Designing a minibinder against the epsilon subunit of DNA polymerase III

The target is the epsilon subunit of DNA polymerase III, possibly a single domain of it: MKEYVVVDLETTGLDPYKGCEIIEIGITEIKNEQIVKNYSRLIKPKGIISSFITELTHISNEMVENEEPLELVLPRFRKYIGDRTIIAHNAKFDLKFLNYYLRMLDLEPINNYICTVELLKKCKSYKGKNKKLETACAYYNIENINAHRADSDTLATAKLFLKIKDEY

The starting design is a minibinder of 88 residues: NEKLEQMKRFYRDLQDLSADEAEVLLDKAKRKIKYKVKEYVDAIEAGKSEETQQKILDSVIDKKVMYALIDIMYQIKKAEDAEKELNQ

Structure prediction before any mutation:
């Protein structure tokens, strides 16, 4: 039985070592080649979300003011994932953030992952112009990319993975 | 101002990423612009006030300027990576 958790993050910047924070975690769960769960969760950062970041992410201080902080969310998220393989489109970015904060909270890092960008590089049948999520989804007729929130990207990434997983 | 300084920081941090990483992040930003454009069109079709339409349009313009600056950095990074591959 193959189980996967597709993840996607929205952040306040590009580098957690420079104080950038996770402000949304989206997930899509795959079980027996079926998508069985899709949701996202906003996270209250320690700092203020700047207007620049709000424009980039569509996440405002008002959206997160009543949400739980990462210190409460991340331990439950780590337990939820368990030993399942993480999938992400550009996994190095998401894992850099997740593993940084997992270590800050003295939690086990996530080491078992699949990057769909890397899978596309190895997928000989893929003839898309680039490895962008929207381009790959268009190539495989995966519709309904609502690029507003992280749960939309995890759903699209999950569908992409299911289309290409047997080619490598 | 603060927005400009944050754009400069974001631009600098993009230089630390590979071309593939930067491309995926820019694609996410581009998709958010498409959503905001749709919101603007929907506001026009719904007959929202001129003030509401203008606020949405200003947000679209700000995102386009931000994307254009980030995309320029991506093109520079992409060219630099191509040079490194030739010179190994």
């Amino acid at each position: 039985m193959k189980e996967y958790v597709v993840v996607d993050l929205e952040t306040t910047g590009l580098d957690p070592y420079k104080g950038c924070e996770i402000i949304e975690i989206g997930i899509t769960e795959i079980k027996n080649e079926q998508i069985v769960k899709n949701y996202s969760r906003l996270i209250k950062p320690k700092g203020i979300i700047s207007s620049f970041i709000t424009e980039l992410t569509h996440i405002s201080n008002e959206m997160v003011e009543n949400e739980e902080p990462l210190e409460l969310v991340l331990p439950r998220f780590r337990k939820y994932i368990g030993d399942r393989t993480i999938i992400a489109h550009n996994a190095k970015f998401d894992l850099k953030f997740l593993n940084y904060y997992l270590r800050m909270l003295d939690l086990e890092p996530i080491n078992n992952y699949i990057c769909t960008v890397e899978l596309l590089k190895k997928c000989k049948s893929y003839k898309g112009k680039n490895k962008k999520l929207e381009t790959a989804c268009a190539y495989y007729n995966i519709e309904n990319i609502n690029a507003h929130r992280a749960d939309s990207d995890t759903l699209a990434t999950a569908k992409l993975f299911l289309k290409i997983k047997d080619e490598y | 101002n603060e927005k400009l300084e944050q754009m400069k920081r974001f631009y600098r941090d993009l230089q630390d990423l590979s071309a593939d990483e930067a491309e995926v992040l820019l694609d996410k930003a581009k998709r958010k612009i498409k959503y905001k454009v749709k919101e603007y069109v929907d506001a026009i079709e719904a007959g929202k006030s001129e003030e509401t339409q203008q606020k949405i349009l200003d947000s679209v313009i700000d995102k386009k300027v931000m994307y254009a600056l980030i995309d320029i950095m991506y093109q520079i990074k992409k060219a630099e990576d191509a040079e490194k591959e030739l010179n190994q």

Every structure and every outcome discussed here is computed: the rankings reflect how good the interface is predicted to be, and no experiment stands behind them.

We begin with D27K/K36V, two swaps on the binder's helix 2. This variant scores far below the starting design, so the starting design remains the current lead. Before the change, the binder's D27 lies against the target's K132, with the target's acidic E134 also close, and K36 rests against the target's H58. Afterwards the model finds no firm placement for the binder, so no new contacts can be read. One likely factor is that K27 sets a positive charge beside K132, but the two swaps are not tested apart.

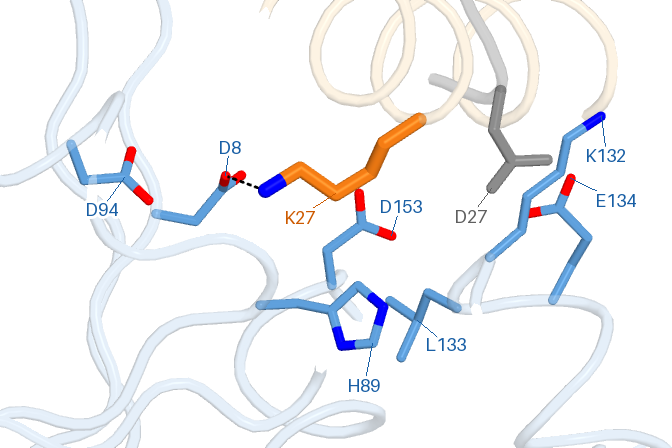
Close-up of D27K, old side chain gray and new one orange, with target residues D8, H89, D94, K132, L133, E134 and D153 in blue. Here and below, any dashes link polar atoms that lie close in one sampled model; the discussion ignores those that don't recur across predictions.

Next comes V24N, a single swap on helix 2. It is predicted to improve binding and becomes the current lead. V24 sits against the target's H89 and N90, a rather polar spot for a greasy side chain. N24 keeps its contact with N90 and adds hydrogen bonds to H89 and to the backbone of L133. The probable reason is that a polar amide suits these polar partners better than valine does.

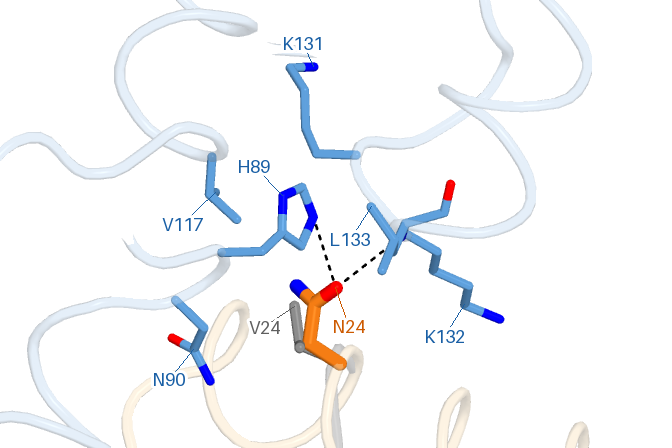
Close-up of V24N, with target residues H89, N90, V117, K131, K132 and L133.

K28N, also on helix 2, is disfavored by the calculation, and by a wide margin; the lead stays as it was. In the lead, K28 forms salt bridges with the target's D8 and E10 and hydrogen-bonds the backbone of L9. With asparagine there, the modelled placement is lost. As this swap is made alone, the loss can be laid to position 28, and the natural inference is that a neutral side chain cannot answer two acids as lysine does.

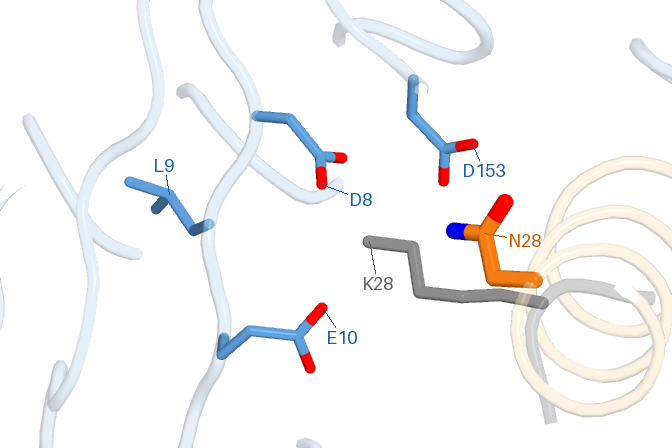
Close-up of K28N, with target residues D8, L9, E10 and D153.

The variant D13T/K32R changes one residue on helix 1 and one on helix 2. It scores far below the current lead and is not carried forward. D13 pairs with the target's K18 and touches its L14. K32 forms a salt bridge with E10, lies against L56, T57 and H58, and hydrogen-bonds the backbone of H148. No dependable contacts remain to compare. Threonine cannot supply the negative charge that meets K18, which may contribute, while K32R keeps its positive charge; how the blame divides is unknown.

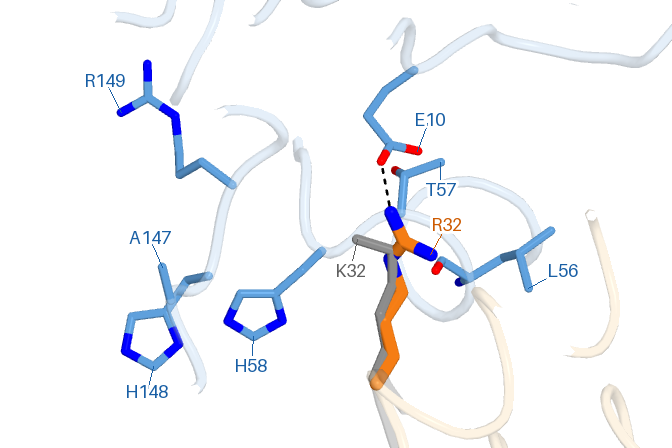
Close-up of K32R, with target residues E10, L56, T57, H58, A147, H148 and R149.

In L14D/A29K, a leucine on helix 1 becomes acidic and an alanine on helix 2 becomes basic. Binding is predicted to diminish greatly, and the lead is kept. The binder's L14 meets the target's own L14, leucine against leucine, while A29 only just reaches the target's L56. The variant has no trustworthy pose. Both swaps bring a charge towards an apolar leucine, a plausible reason for the drop, though neither is tried alone.

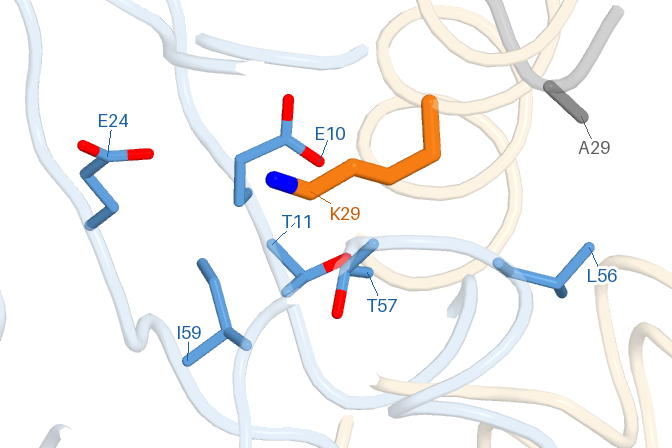
Close-up of A29K, the variant laid onto the earlier design's pose, with target residues E10, T11, E24, L56, T57 and I59.

E23R/M66E pairs a swap on helix 2 with one on helix 3. The modelled interaction gets much weaker, and the lead does not change. E23 lies at the edge of contact with the target's K132, and M66 covers F52 and E55. Here too the predicted placement falls apart. Each swap puts like charge near like, arginine by K132 and glutamate by E55, which probably hurts, in proportions we cannot tell.

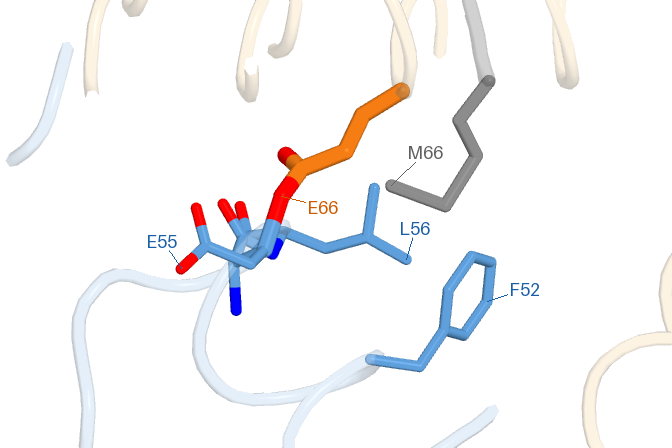
Close-up of M66E, with target residues F52, E55 and L56.

N24V/K28R returns position 24 to valine and trades one basic residue for another at position 28. It scores far below the current lead and is set aside. The lead's N24 bonds to H89 and to the backbone of L133, and its K28 holds D8 and E10; the variant gives no reliable contacts. Losing the polar amide at 24 fits the earlier gain from V24N. Yet the starting design had valine there and still posed well, so K28R may matter too, despite keeping the charge.

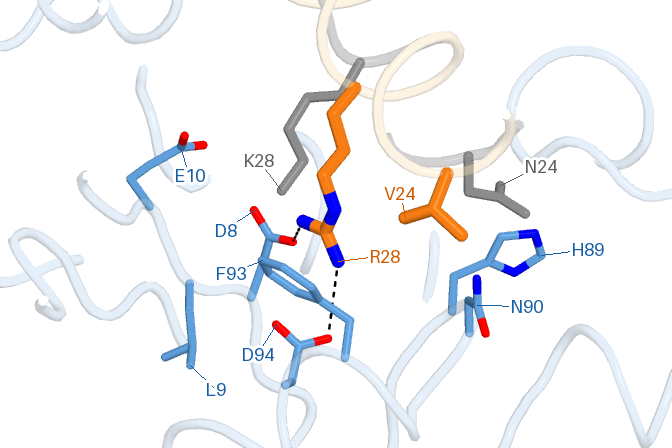
Close-up of K28R and N24V, with target residues D8, L9, E10, H89, N90, F93 and D94.

F10H/L25F alters an aromatic residue on helix 1 and a leucine on helix 2. The calculation strongly disfavors it, and the lead stands. F10 is nestled among the target's L14, F52 and L56, and L25 touches F93. The binder's position becomes uncertain once both are changed. Histidine is more polar than phenylalanine and so probably a poorer match for that apolar group, but L25F could share the responsibility.

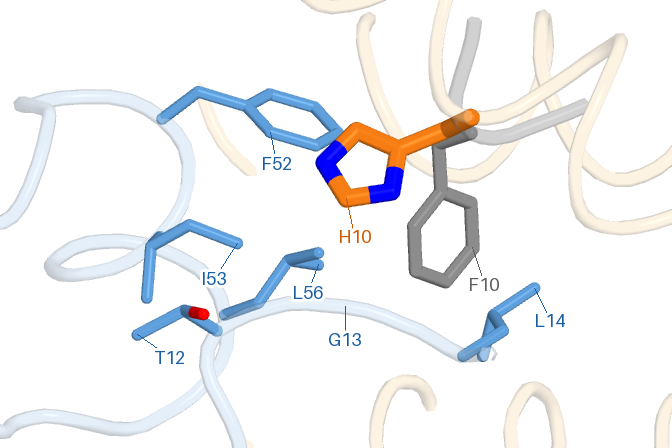
Close-up of F10H, with target residues T12, G13, L14, F52, I53 and L56.

K3L/D71N combines a helix 1 swap with one on helix 3. This variant scores above the current lead and replaces it. K3 had a salt bridge with the target's E55; L3 gives that up and rests against F52 instead. Position 71 has no steady contact with the target before or after. An apolar side chain suits the phenylalanine, which may outweigh the lost charge pair, although D71N was never separated from it.

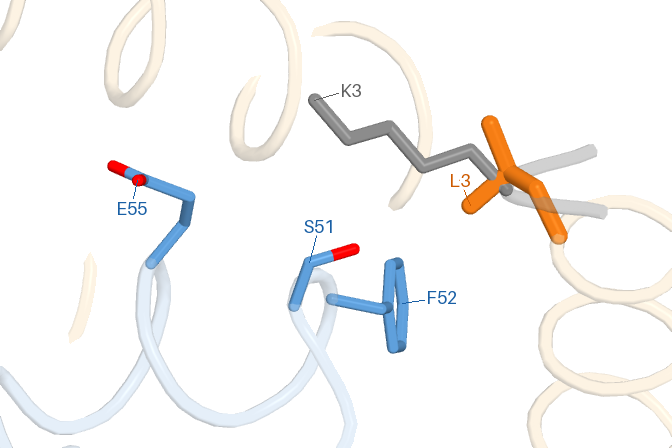
Close-up of K3L, with target residues S51, F52 and E55.

L25I is a lone swap on helix 2 between two side chains of similar size and character. It scores about level with the current lead, which is retained. L25 grazes the target's L14, whereas I25 lies against both L14 and F93. Nearby, the binder's Y35 also gains a contact with I145. These additions bring no predicted benefit; one apolar residue has simply stood in for another.

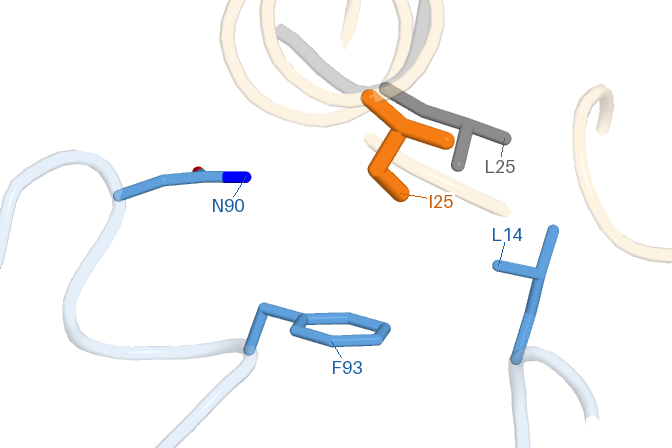
Close-up of L25I, with target residues L14, N90 and F93.

L17Y/K32H changes a loop residue and a helix 2 lysine. Binding is predicted to be impaired, so the lead is unchanged. Y17 gains a good deal: it hydrogen-bonds the backbone of the target's L14 and lies against F93. H32, by contrast, keeps only T57, losing the salt bridge with E10, the bond to the backbone of H148, and the contacts with L56 and H58. The lost charge pairing at position 32 probably costs more than the tyrosine returns, though the pair was only tested together.

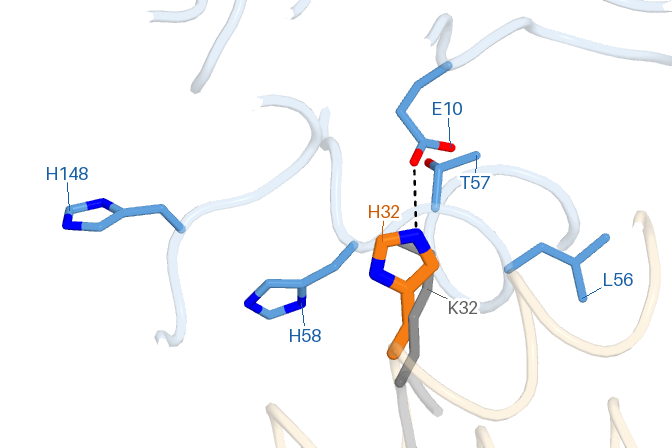
Close-up of K32H, with target residues E10, L56, T57, H58 and H148.

M66V/K78E makes two swaps on helix 3. It is favored by the calculation and becomes the current lead. M66 meets the target's F52 and E55; V66 keeps both and adds L56. Position 78 has no steady contact either way. Elsewhere, L17 and E21 now reach F93, while N24 loses its bond to H89. A compact apolar side chain seems to fit beside F52 and L56, but K78E cannot be excluded as a contributor.

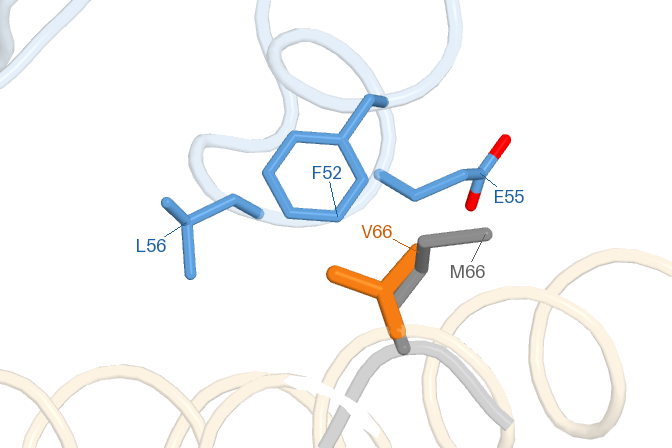
Close-up of M66V, with target residues F52, E55 and L56.

A22L enlarges a small residue on helix 2. It scores far below the current lead and is dropped. Neither A22 nor L22 has a steady contact with the target, so the effect must be indirect. L17 and E21 lose F93, while M7 gains F52 and E23 gains K132. These contacts do not account for so large a drop. Leucine's extra bulk may disturb the binder itself, but that is only a guess.

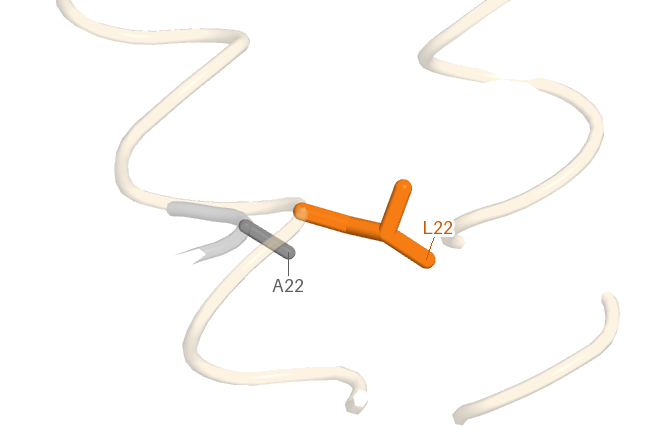
Close-up of A22L; no target residue is close enough to be drawn.

K63R, on helix 3, swaps one positive side chain for another. The modelled interaction gets far weaker, and the lead remains. K63 forms a salt bridge with the target's E55, hydrogen-bonds both that residue's backbone and H58, and lies against the two. R63 preserves all of this except the bond to the backbone of E55. That lost contact may be part of the cost, though it seems small beside the size of the fall.

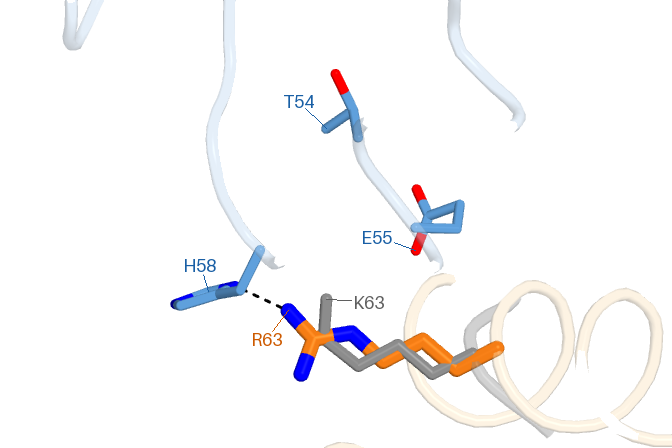
Close-up of K63R, with target residues T54, E55 and H58.

Q6Y/F10L places both of its swaps on helix 1. It is predicted to diminish binding severely, and the lead is kept. Q6 touches the target's S50, and F10 sits among L14, F52, I53 and L56. With both replaced, no settled arrangement emerges. Leucine is apolar like phenylalanine but has no aromatic ring, so the ring may matter here; the larger tyrosine at position 6 could equally be at fault.

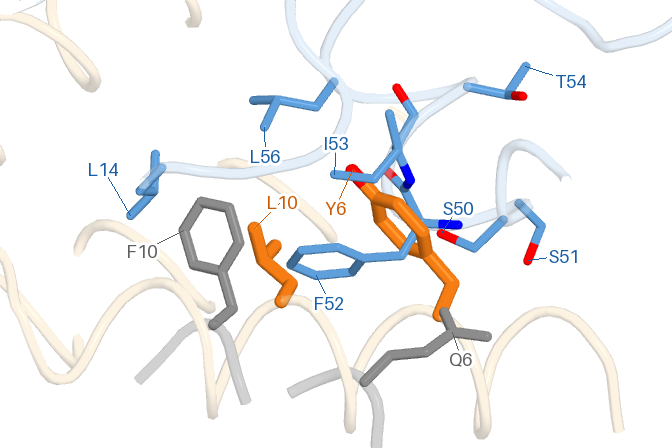
Close-up of Q6Y and F10L, the variant laid onto the earlier design's pose, with target residues L14, S50, S51, F52, I53, T54 and L56.

L3V/Y35E trims an apolar residue on helix 1 and turns a helix 2 tyrosine acidic. The variant falls far below the current lead, which stays in place. L3 rests against the target's F52, and Y35 lies beside N146 and H148. The model offers no clear replacement for these contacts. L3V is the milder change in character, so the loss of the aromatic ring at 35 is the likelier cause, but this remains unproven.

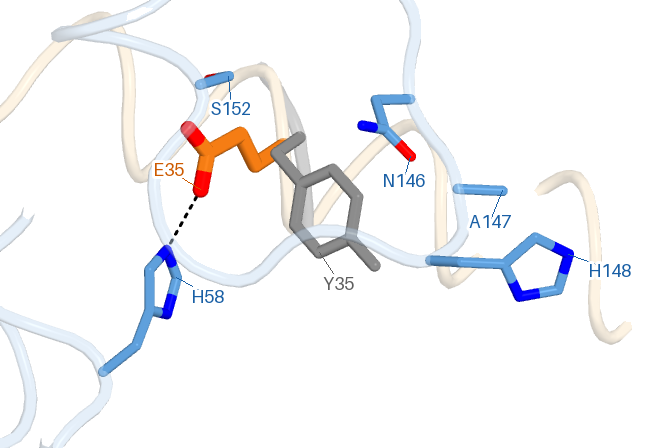
Close-up of Y35E, with target residues H58, N146, A147, H148 and S152.

F10W/I70V exchanges one aromatic residue for a larger one on helix 1 and shortens an apolar residue on helix 3. It is predicted to boost binding and is carried forward as the current lead. W10 touches the same target residues as F10 did: L14, F52, I53 and L56. V70 likewise keeps F52 and L56. Tryptophan's larger aromatic surface may cover the apolar group better, though the list of contacts does not show it and I70V may also help.

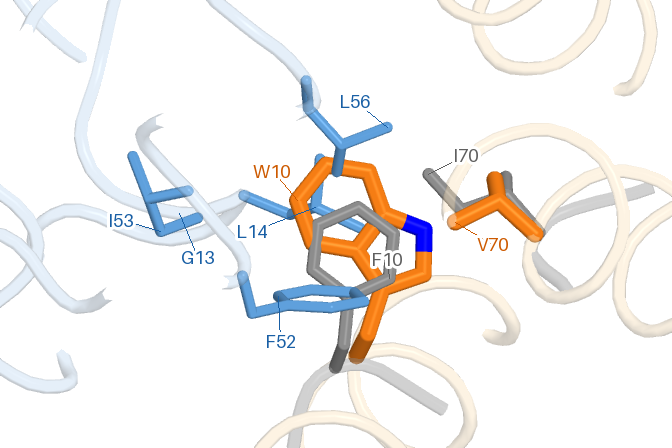
Close-up of F10W and I70V, with target residues G13, L14, F52, I53 and L56.

K63R returns, now in the background that carries W10. Again it scores below the current lead, though the drop is less severe than before, and lysine is kept. K63 forms a salt bridge with the target's E55 and lies against E55 and H58. R63 still touches both and gains a hydrogen bond to H58, but the salt bridge is gone. In both backgrounds arginine gives up a polar contact with E55, which may be why lysine is preferred.

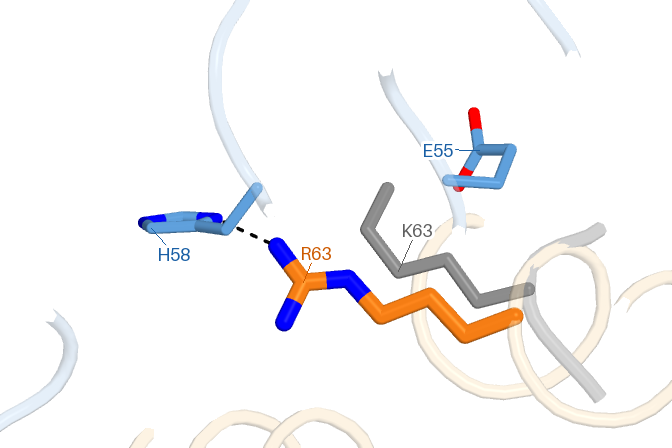
Close-up of K63R, with target residues E55 and H58.

The best design overall is therefore the one carrying V24N, K3L/D71N, M66V/K78E and F10W/I70V, and it scores far above the starting design. Its sequence is: NELLEQMKRWYRDLQDLSADEAENLLDKAKRKIKYKVKEYVDAIEAGKSEETQQKILDSVIDKKVVYALVNIMYQIKEAEDAEKELNQ

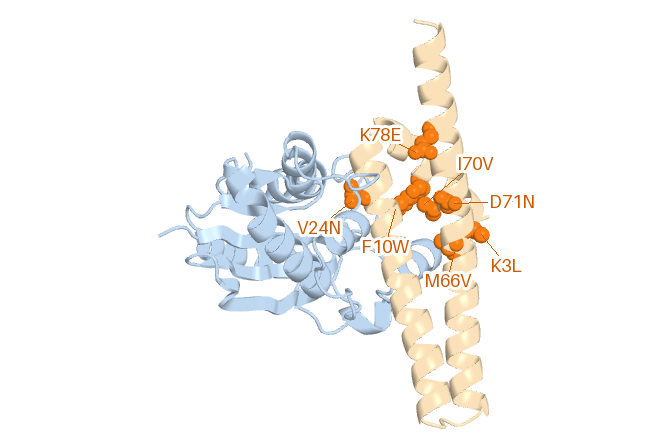
The whole final complex, target pale blue and binder pale orange, with the side chains that differ from the start as orange spheres.

What does this target want from a binder? The predictions favor three kinds of match. Facing the target's acidic D8 and E10, they favor lysine at binder position 28: asparagine alone is badly disfavored, and arginine fares no better in its one paired trial. Lysine at 32, which also pairs with E10, is best kept, since arginine and histidine both appear only in variants that score lower.

Around the target's L14, F52, I53 and L56, the predictions favor apolar side chains: leucine at 3, a large aromatic at 10, and valine at 66 and 70. These gains all came in pairs, so each carries some doubt. Polar or charged replacements here, such as histidine at 10 or glutamate at 66, appear only in variants that fall far behind. At 25, leucine and isoleucine are equally good.

Beside the target's H89, N90 and L133, asparagine at 24 is favored over valine, on the evidence of a swap made alone. Near E55, lysine at 63 is preferred to arginine in both backgrounds tested. Alanine at 22 should stay small, even though it does not touch the target.

The things to avoid are neutralizing the lysine that meets the acids, setting like charges face to face, and burying a charge against the apolar group. The first rests on a single swap; the other two rest on paired swaps and are best held as sensible cautions.